# Shaping a nanobody against RcsB

The target was truncated RcsB from Enterobacteriaceae.

Target sequence: MNNMNVIIADDHPIVLFGIRKSLEQIEWVNVVGEFEDSTALINNLPKLDAHVLITDLSMPGDKYGDGITLIKYIKRHFPSLSIIVLTEPPRKSWRLNSLRKR

Starting nanobody, numbered sequentially along its chain: EVQLVESGGGLVQAGGSLRLSCAASGFTFSLSIMTWYRQAPGKEREWVAAILVNGNTFYADSVKGRFTISRDNSKNTVYLQMNSLKPEDTAVYYCNVLAFFRGAGLTPYWGQGTQVTVSS

Computed backbone of the complex, before any changes:
Amino acid sequence: MNNMNVIIADDHPIVLFGIRKSLEQIEWVNVVGEFEDSTALINNLPKLDAHVLITDLSMPGDKYGDGITLIKYIKRHFPSLSIIVLTEPPRKSWRLNSLRKR
Amino acid sequence: EVQLVESGGGLVQAGGSLRLSCAASGFTFSLSIMTWYRQAPGKEREWVAAILVNGNTFYADSVKGRFTISRDNSKNTVYLQMNSLKPEDTAVYYCNVLAFFRGAGLTPYWGQGTQVTVSS
Repeated sequence: MNNMNVIIADDHPIVLFGIRKSLEQIEWVNVVGEFEDSTALINNLPKLDAHVLITDLSMPGDKYGDGITLIKYIKRHFPSLSIIVLTEPPRKSWRLNSLRKR
Repeated sequence: EVQLVESGGGLVQAGGSLRLSCAASGFTFSLSIMTWYRQAPGKEREWVAAILVNGNTFYADSVKGRFTISRDNSKNTVYLQMNSLKPEDTAVYYCNVLAFFRGAGLTPYWGQGTQVTVSS
């Protein structure tokens, strides 16, 4: 069986832990990397056979930045990687539940 | 709110085919991973297939080669084409999307399901 390989990225270790624990309950999913900054993420992407990146928009990483700039860089250099942007839980005034495009 | 509505189930003879549909709303469908699960009587819900944003697909071994997952982003719909059906495929089939929240982690959203019955 060829499982879905997932990378998670967020500058808060508690968020990484929570997402990883949730993904560990899914038998067809493998977590193959966790990163707290965009430089570490980008430098390791070529070494990982990943299908999906689940990422926060805001994190440190002077070389590659964050936010939309980082997402555009990843799409250009790793076009086979699907990107899911972490959002805040729903509130009455706003809600994000998948990748946002600017 | 997230809504997923499965359709296309029914009664079919072994060796036959069915195409399931799942109409989706309340989230950005074109940016989401869509999956199918199934649950046979007396058994736990099991994963069947997944399709990524970029069109890559993944299948459980029990359905590989017989089932095809696809998506139409213009219709906010995911499909499951089921060929060479066996009595073991008899189950309620569920469409599912996973939402990823920083504070709440992973939240699955499920449809109501559609019954598939394969007679011998």

All structures and outcomes here were computed predictions, and none was checked by experiment.

## Variant 1

We began with p.Leu31Ile/p.Gly105Asp, which came out about level with the starting design in the prediction. Neither leucine nor isoleucine at position 31, in CDR1, made steady contact. In CDR3, Gly105 had grazed target Ile19, and aspartate grazed target Ser22 instead. Binder Arg102 lost its packing against target Asp56, at no evident cost. The start remained the running best.

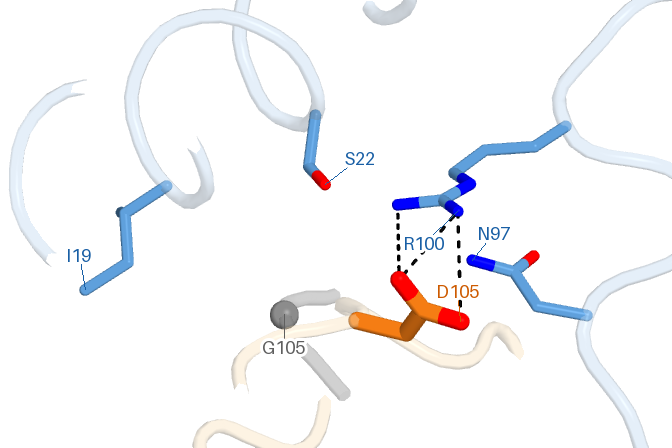
The p.Gly105Asp substitution near target Ile19 and Ser22, with the old residue in gray, the new in orange and the target's residues in blue. Only one of the repeated predictions is pictured each time, with dashes for its possible hydrogen bonds; the text follows the consensus of the predictions, so the two can differ.

## Variant 2

The pair p.Phe58Tyr/p.Tyr59Phe gave a far poorer predicted binder. In CDR2, Phe58 had rested against target Asn3, Met4 and His51, whereas tyrosine only brushed target Asn2 and His51. Position 59 had no steady contact either way. The pose shifted, and binder Arg102 lost its salt bridge to target Glu88. The added hydroxyl at 58 may have unsettled the fit, though its effect was not isolated.

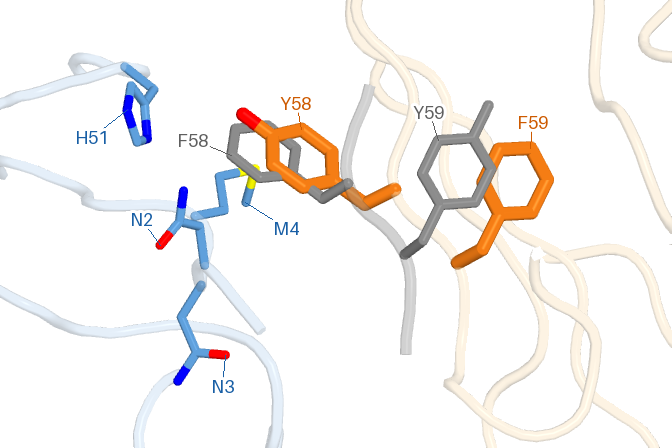
The p.Phe58Tyr/p.Tyr59Phe substitutions with target Asn2, Asn3, Met4 and His51.

## Variant 3

Still in CDR2, p.Leu52Glu/p.Phe58Asn fell far behind in the prediction. Leu52 had lain against target Met4 and Val52, and Phe58 had shared that methionine. The variant could not be placed reliably, so we had no new contacts to read. Plausibly, a charge and a small amide were poor cover for this largely nonpolar patch.

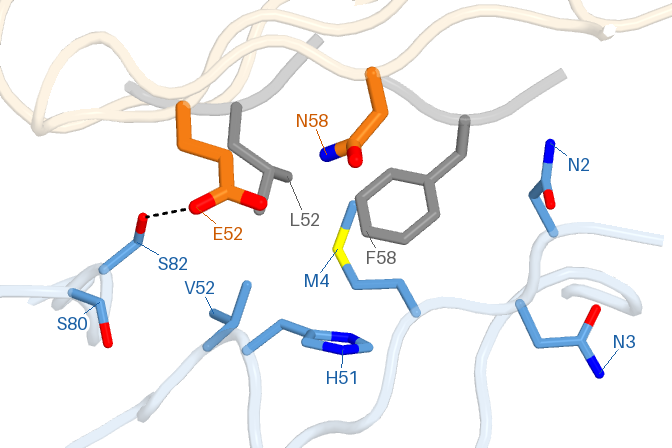
The p.Leu52Glu/p.Phe58Asn substitutions with target Asn3, Met4, His51 and Val52.

## Variant 4

With p.Leu52Tyr/p.Arg102Lys, the nanobody was expected to be a much weaker binder. Its CDR3 Arg102 had formed salt bridges with target Asp10, Asp56 and Glu88 and a hydrogen bond with target His12. Lysine kept the charge but lacked arginine's broad hydrogen-bonding head, while tyrosine added bulk where Leu52 had met target Met4 and Val52. Either could have hurt, and no trustworthy pose emerged to tell us more.

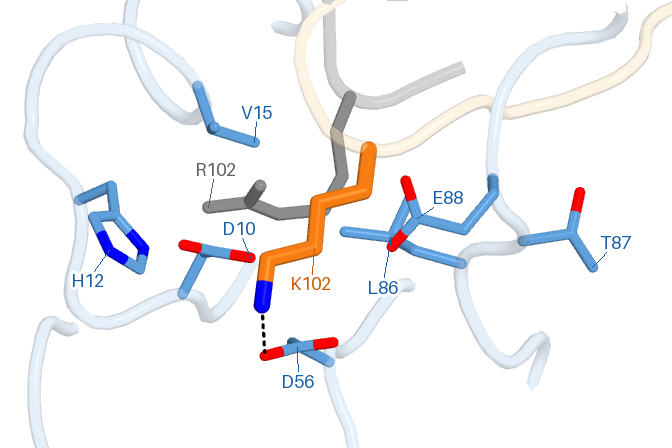
The p.Arg102Lys substitution with target Asp10, His12, Asp56 and Glu88.

## Variant 5

Next came p.Gly26Trp/p.Leu31Thr/p.Phe100Leu/p.Phe101His, which left predicted binding essentially unchanged. In CDR1, position 26 stayed off the interface and Thr31 skimmed target Ile84. In CDR3, Leu100 kept phenylalanine's contacts with target Ile54 and Ile84 but lost the backbone hydrogen bond to target Thr87. His101 still lay against target Pro89 and Pro90 and made its own hydrogen bond to that threonine, perhaps compensating. Nothing was carried forward.

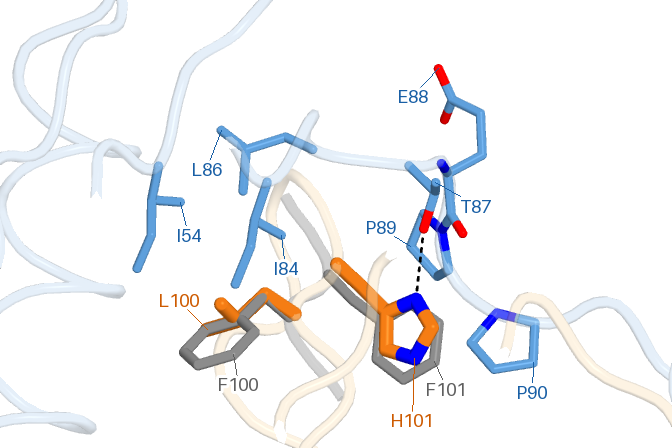
The p.Phe100Leu/p.Phe101His substitutions with target Ile54, Ile84, Thr87, Pro89 and Pro90.

## Variant 6

The prediction for p.Gly103Phe/p.Leu106Tyr was roughly a tie, so the start stayed in place. Both substitutions enlarged CDR3 residues. Phe103 reached target Val15, where glycine had only grazed target Pro89. Tyr106 exchanged leucine's packing against target Ser22 for a backbone hydrogen bond and reached target Ile26. Binder Arg102 traded target Glu88 for Asp11 as a salt-bridge partner. Notice that extra hydrophobic contact brought no net gain.

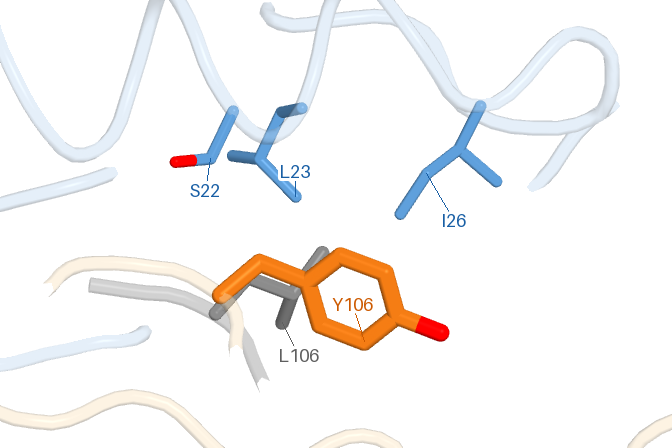
The p.Leu106Tyr substitution with target Ser22, Leu23 and Ile26.

## Variant 7

Back in CDR2, p.Asn56Arg/p.Thr57Ala came out ahead in the prediction and became the running best. Asn56 had made no steady contact, but the longer arginine lay against target His51 and hydrogen-bonded to it. Position 57 stayed out of contact, making arginine the likelier contributor, although the two were not separated. Elsewhere, binder Ala104 gained target Pro89, and binder Arg102 lost its salt bridge to target Glu88.

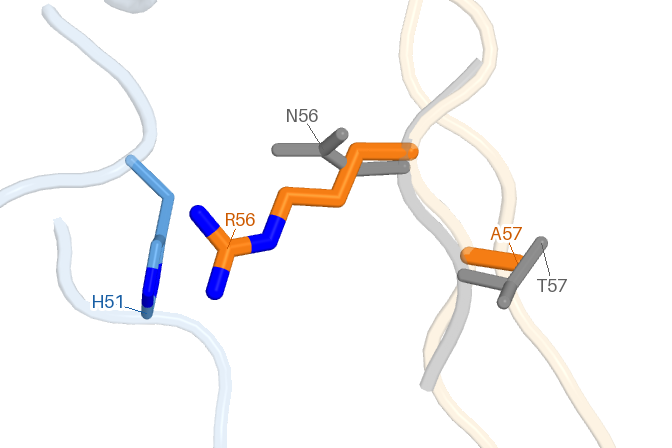
The p.Asn56Arg/p.Thr57Ala substitutions with target His51.

## Variant 8

On that background, p.Ala50Val/p.Leu98Glu/p.Leu106Met/p.Tyr109Phe was a poorer predicted binder. Val50 in CDR2 kept alanine's contact with target Trp28. In CDR3, Met106 extended beyond target Ser22 to Leu23 and Ile26, while positions 98 and 109 lost faint contacts with target Ile26 and Pro90, respectively. Binder Ile33 also came away from target Met4. A charge near nonpolar surface at 98, or crowding at 50, could have been responsible.

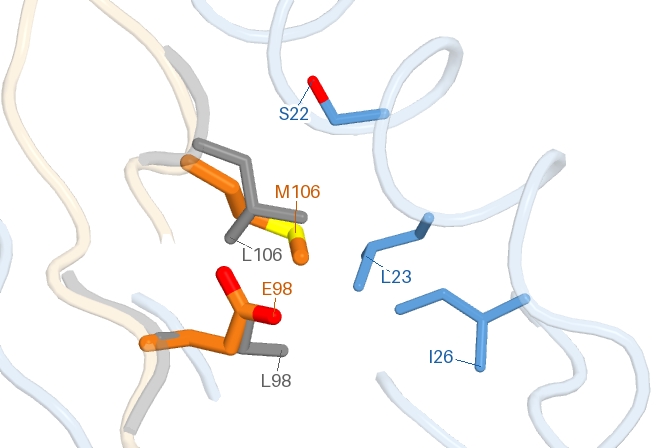
The p.Leu98Glu/p.Leu106Met substitutions with target Ser22, Leu23 and Ile26.

## Variant 9

The combination p.Arg56Tyr/p.Phe100Leu was expected to bind more weakly than the running best. Tyr56 still leaned on target His51, but its hydrogen bond went to target Asn2. The smaller Leu100 kept target Ile54 while losing target Ile84 and the backbone bond to Thr87. Binder Leu52 also lost target His51 and Ser82. Leucine at 100 had been tolerated in variant 5, so any cost from it probably depended on the accompanying residues.

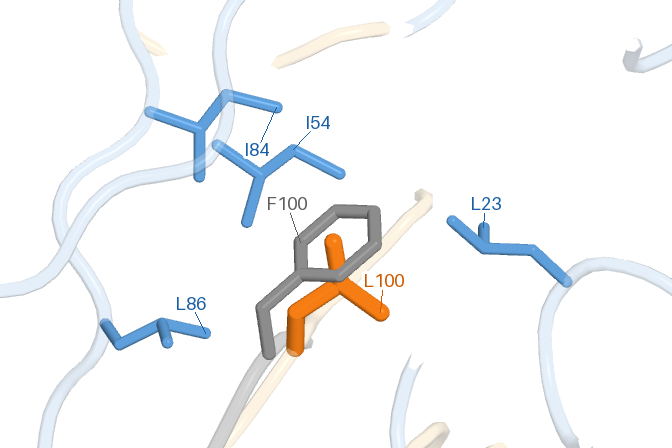
The p.Phe100Leu substitution with target Leu23, Ile54, Ile84 and Leu86.

## Variant 10

With p.Leu31Thr/p.Phe101Tyr we had a better predicted binder, and both substitutions joined the running best. Thr31 lightly touched target Val85 as well as Ile84, which leucine had already brushed. Tyr101 covered target Glu88, Pro89 and Pro90 just as phenylalanine had. Those local differences explained little. The gain may have come from a wider settling, as binder Leu52, Leu98 and Phe100 picked up target Met4, Trp28 and Leu23, respectively.

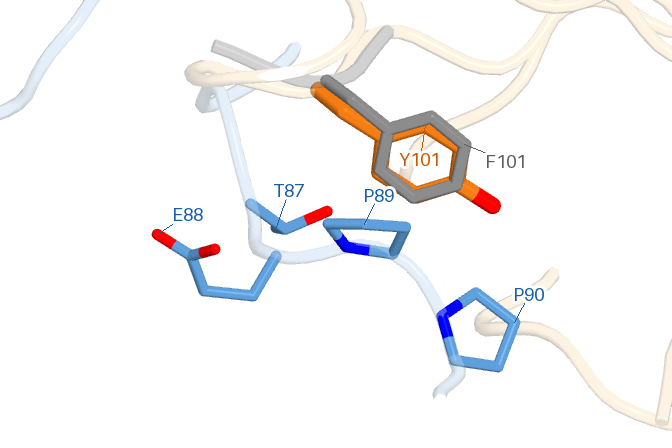
The p.Phe101Tyr substitution with target Thr87, Glu88, Pro89 and Pro90.

## Variant 11

Adding p.Val53Pro/p.Ala104Leu made little difference to the prediction, and the running best stood. Pro53 in CDR2 settled against target Ser82, which valine had only skimmed, and Leu104 in CDR3 reached target Pro89, where alanine had lacked steady contact. But the pose moved, and binder Thr35, Leu52 and Phe100 lost target Trp28, Ser82 and Leu23, respectively. Gains and losses apparently cancelled.

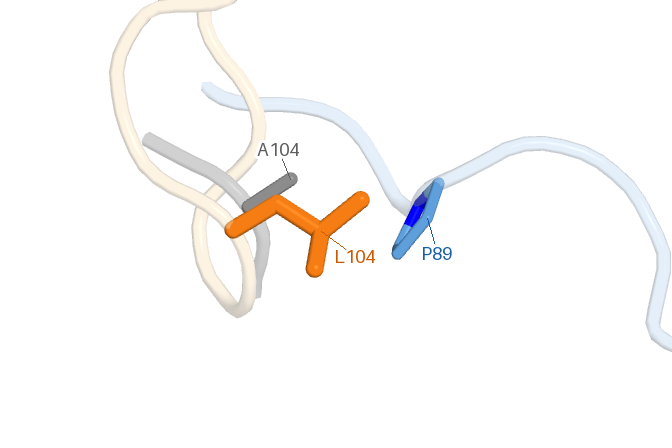
The p.Ala104Leu substitution with target Pro89.

## Variant 12

The pair p.Leu52Gln/p.Phe58Tyr came out behind in the prediction. Leu52 had contacted target Met4, His51, Val52 and Ser82; glutamine kept the packing with Val52 and hydrogen-bonded to Ser82. Tyr58 held on to target Asn3 and Met4 this time, but swapped packing against His51 for a hydrogen bond. Our lesson was that new polar bonds seemingly did not repay the lost nonpolar contact here.

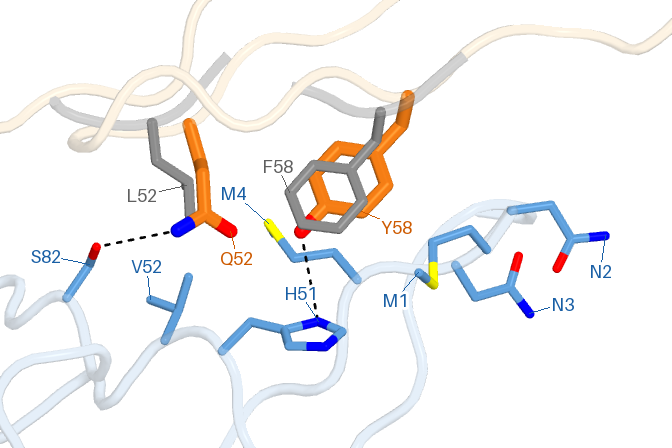
The p.Leu52Gln/p.Phe58Tyr substitutions with target Asn3, Met4, His51, Val52 and Ser82.

## Variant 13

In CDR3, p.Tyr101Arg/p.Leu106Val was expected to bind about as well as the running best and was not kept. Arg101 retained target Pro89 but gave up the ring's contacts with Glu88 and Pro90. Val106 kept target Ser22 and Leu23, adding Ile19 and a backbone hydrogen bond to Ser22. A closer fit on that target helix may have offset the loss along the proline loop.

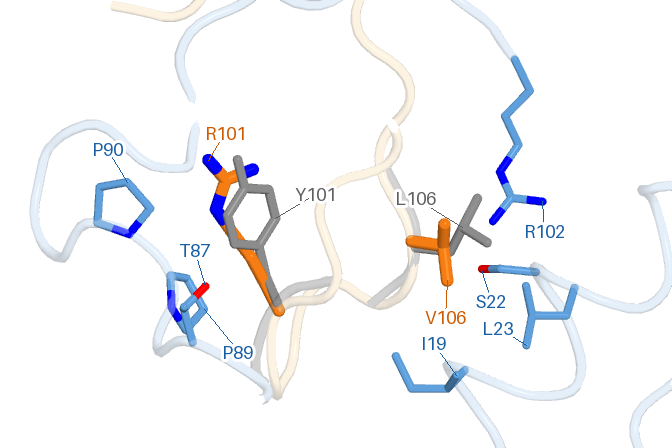
The p.Tyr101Arg/p.Leu106Val substitutions with target Ile19, Ser22, Leu23, Pro89 and Pro90.

## Variant 14

Then p.Val53Pro/p.Leu98Met/p.Thr107Gln/p.Pro108Gln was expected to be a stronger binder and became the running best. Pro53 again firmed up the contact with target Ser82. In CDR3, Met98 met target Trp28 as leucine had, position 107 stayed out of contact, and Gln108 newly brushed target Ile26. Binder Ile33 and Arg102 gained target Val52 and Val15, respectively. Those two gains and Pro53 had also appeared in variant 11 without benefit, so the contacts singled out no cause.

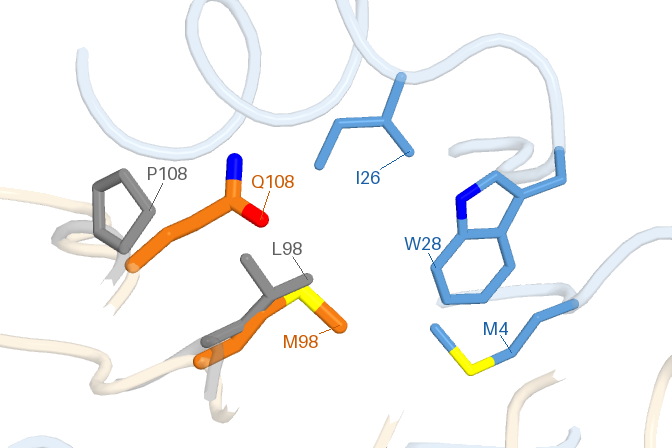
The p.Leu98Met/p.Pro108Gln substitutions with target Met4, Ile26 and Trp28.

## Variant 15

Introducing p.Ala50Arg/p.Gly105Tyr put the design far behind in the prediction. Tyr105 lay against target Gly18 and Ile19, where glycine had hardly touched. Arg50, like alanine, contacted target Trp28, but the binder's framework let go of that tryptophan: Tyr37 lost its hydrogen bond and Trp47 its packing. A long, charged side chain in alanine's small space had probably disrupted the site, though Tyr105 could have contributed.

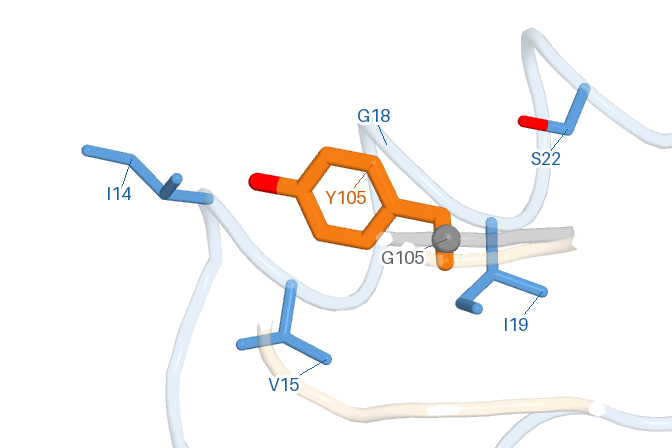
The p.Gly105Tyr substitution with target Val15, Gly18, Ile19 and Ser22.

## Variant 16

The double serine substitution p.Phe100Ser/p.Leu106Ser produced a poorer predicted binder. Phe100 had nestled among target Ile19, Leu23, Ile54 and Ile84; serine kept only the backbone hydrogen bond to target Thr87. Ser106 replaced leucine's packing against target Ser22 with a backbone hydrogen bond, and binder Met98 moved from target Trp28 to Leu23. Vacating the hydrophobic site around position 100 was the likeliest explanation.

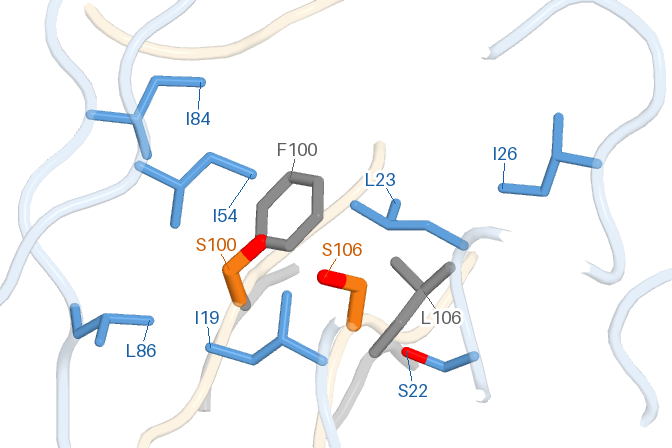
The p.Phe100Ser/p.Leu106Ser substitutions with target Ile19, Ser22, Leu23, Ile54 and Ile84.

## Variant 17

With p.Arg56Tyr/p.Ala104Ile, predicted binding hardly moved, and the running best was retained. Tyr56 stayed against target His51 without arginine's hydrogen bond, and Ile104 merely grazed target Pro89, as alanine had. Binder Arg102 lost packing against target His12, Val15 and Asp56. Looking back at variant 7, we could infer that reaching the target's His51 mattered more than hydrogen-bonding to it.

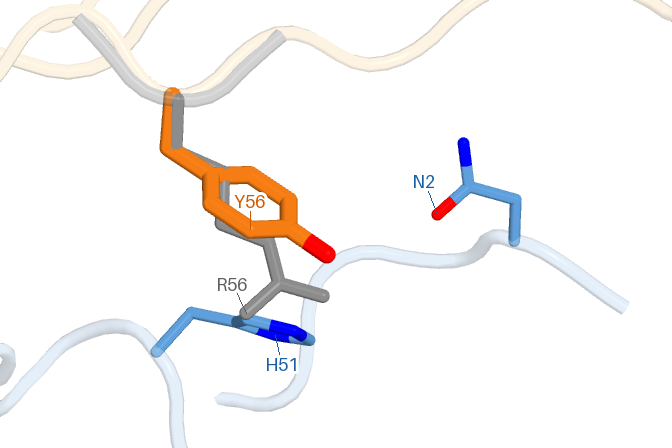
The p.Arg56Tyr substitution with target Asn2 and His51.

## Variant 18

The CDR2 pair p.Ala50Leu/p.Phe58His was expected to be a far weaker binder. Leu50 reached target Met4 as well as Trp28, while the more polar His58 kept target His51 but lost Asn3 and Met4. Binder Ile33, Leu52 and Pro53 lost target Val52, His51 and Ser82, respectively. Bulk at 50 may have wedged the surfaces apart, but losing phenylalanine at 58 was an equally plausible cause.

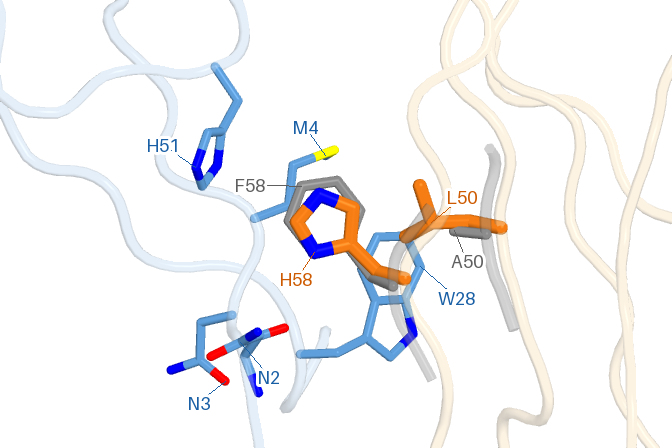
The p.Ala50Leu/p.Phe58His substitutions with target Asn3, Met4, Trp28 and His51.

## What the target wanted from a binder

The overall best was variant 14, a far better predicted binder than the start, with a confidently modelled interface. It carried p.Leu31Thr/p.Val53Pro/p.Asn56Arg/p.Thr57Ala/p.Leu98Met/p.Phe101Tyr/p.Thr107Gln/p.Pro108Gln.

Final sequence: EVQLVESGGGLVQAGGSLRLSCAASGFTFSTSIMTWYRQAPGKEREWVAAILPNGRAFYADSVKGRFTISRDNSKNTVYLQMNSLKPEDTAVYYCNVMAFYRGAGLQQYWGQGTQVTVSS

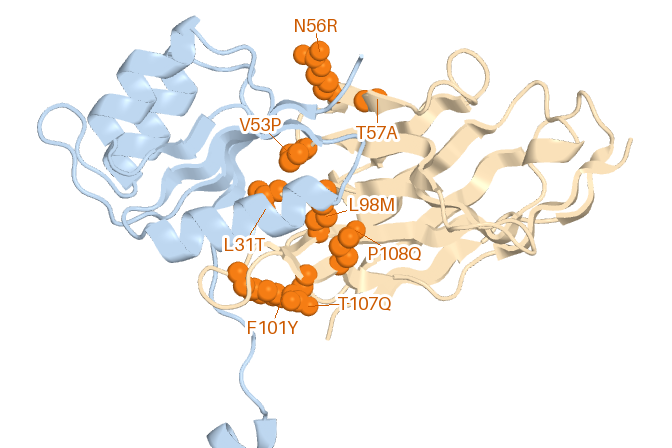
The whole final complex, with the target in pale blue, the binder in pale orange and the side chains that differ from the start as orange spheres.

Because substitutions always came in groups, our lessons for single positions remained inferences. In CDR3, the predictions favored a large hydrophobic residue at 100, with phenylalanine filling the site among target Ile19, Leu23, Ile54 and Ile84. They favored arginine at 102, facing target Asp10, Asp11 and Asp56, with the backbone at both positions bonded to target Thr87. Tyrosine at 101 suited the target's proline loop, though that position was more forgiving.

Around CDR2, the predictions favored nonpolar cover for target Met4 and Val52, supplied by binder Ile33, Leu52 and Phe58, and a side chain at 56 long enough to reach target His51. Target Trp28 was best enclosed by binder Thr35, Tyr37, Trp47 and Met98, with a small alanine at 50.

The changes to avoid, by these predictions, were enlarging position 50, making 52 or 58 more polar, and shrinking 100 to serine. Glutamate at 98 and lysine at 102 also appeared only in variants that fell behind, and extra bulk at 103 through 106 never put a design ahead.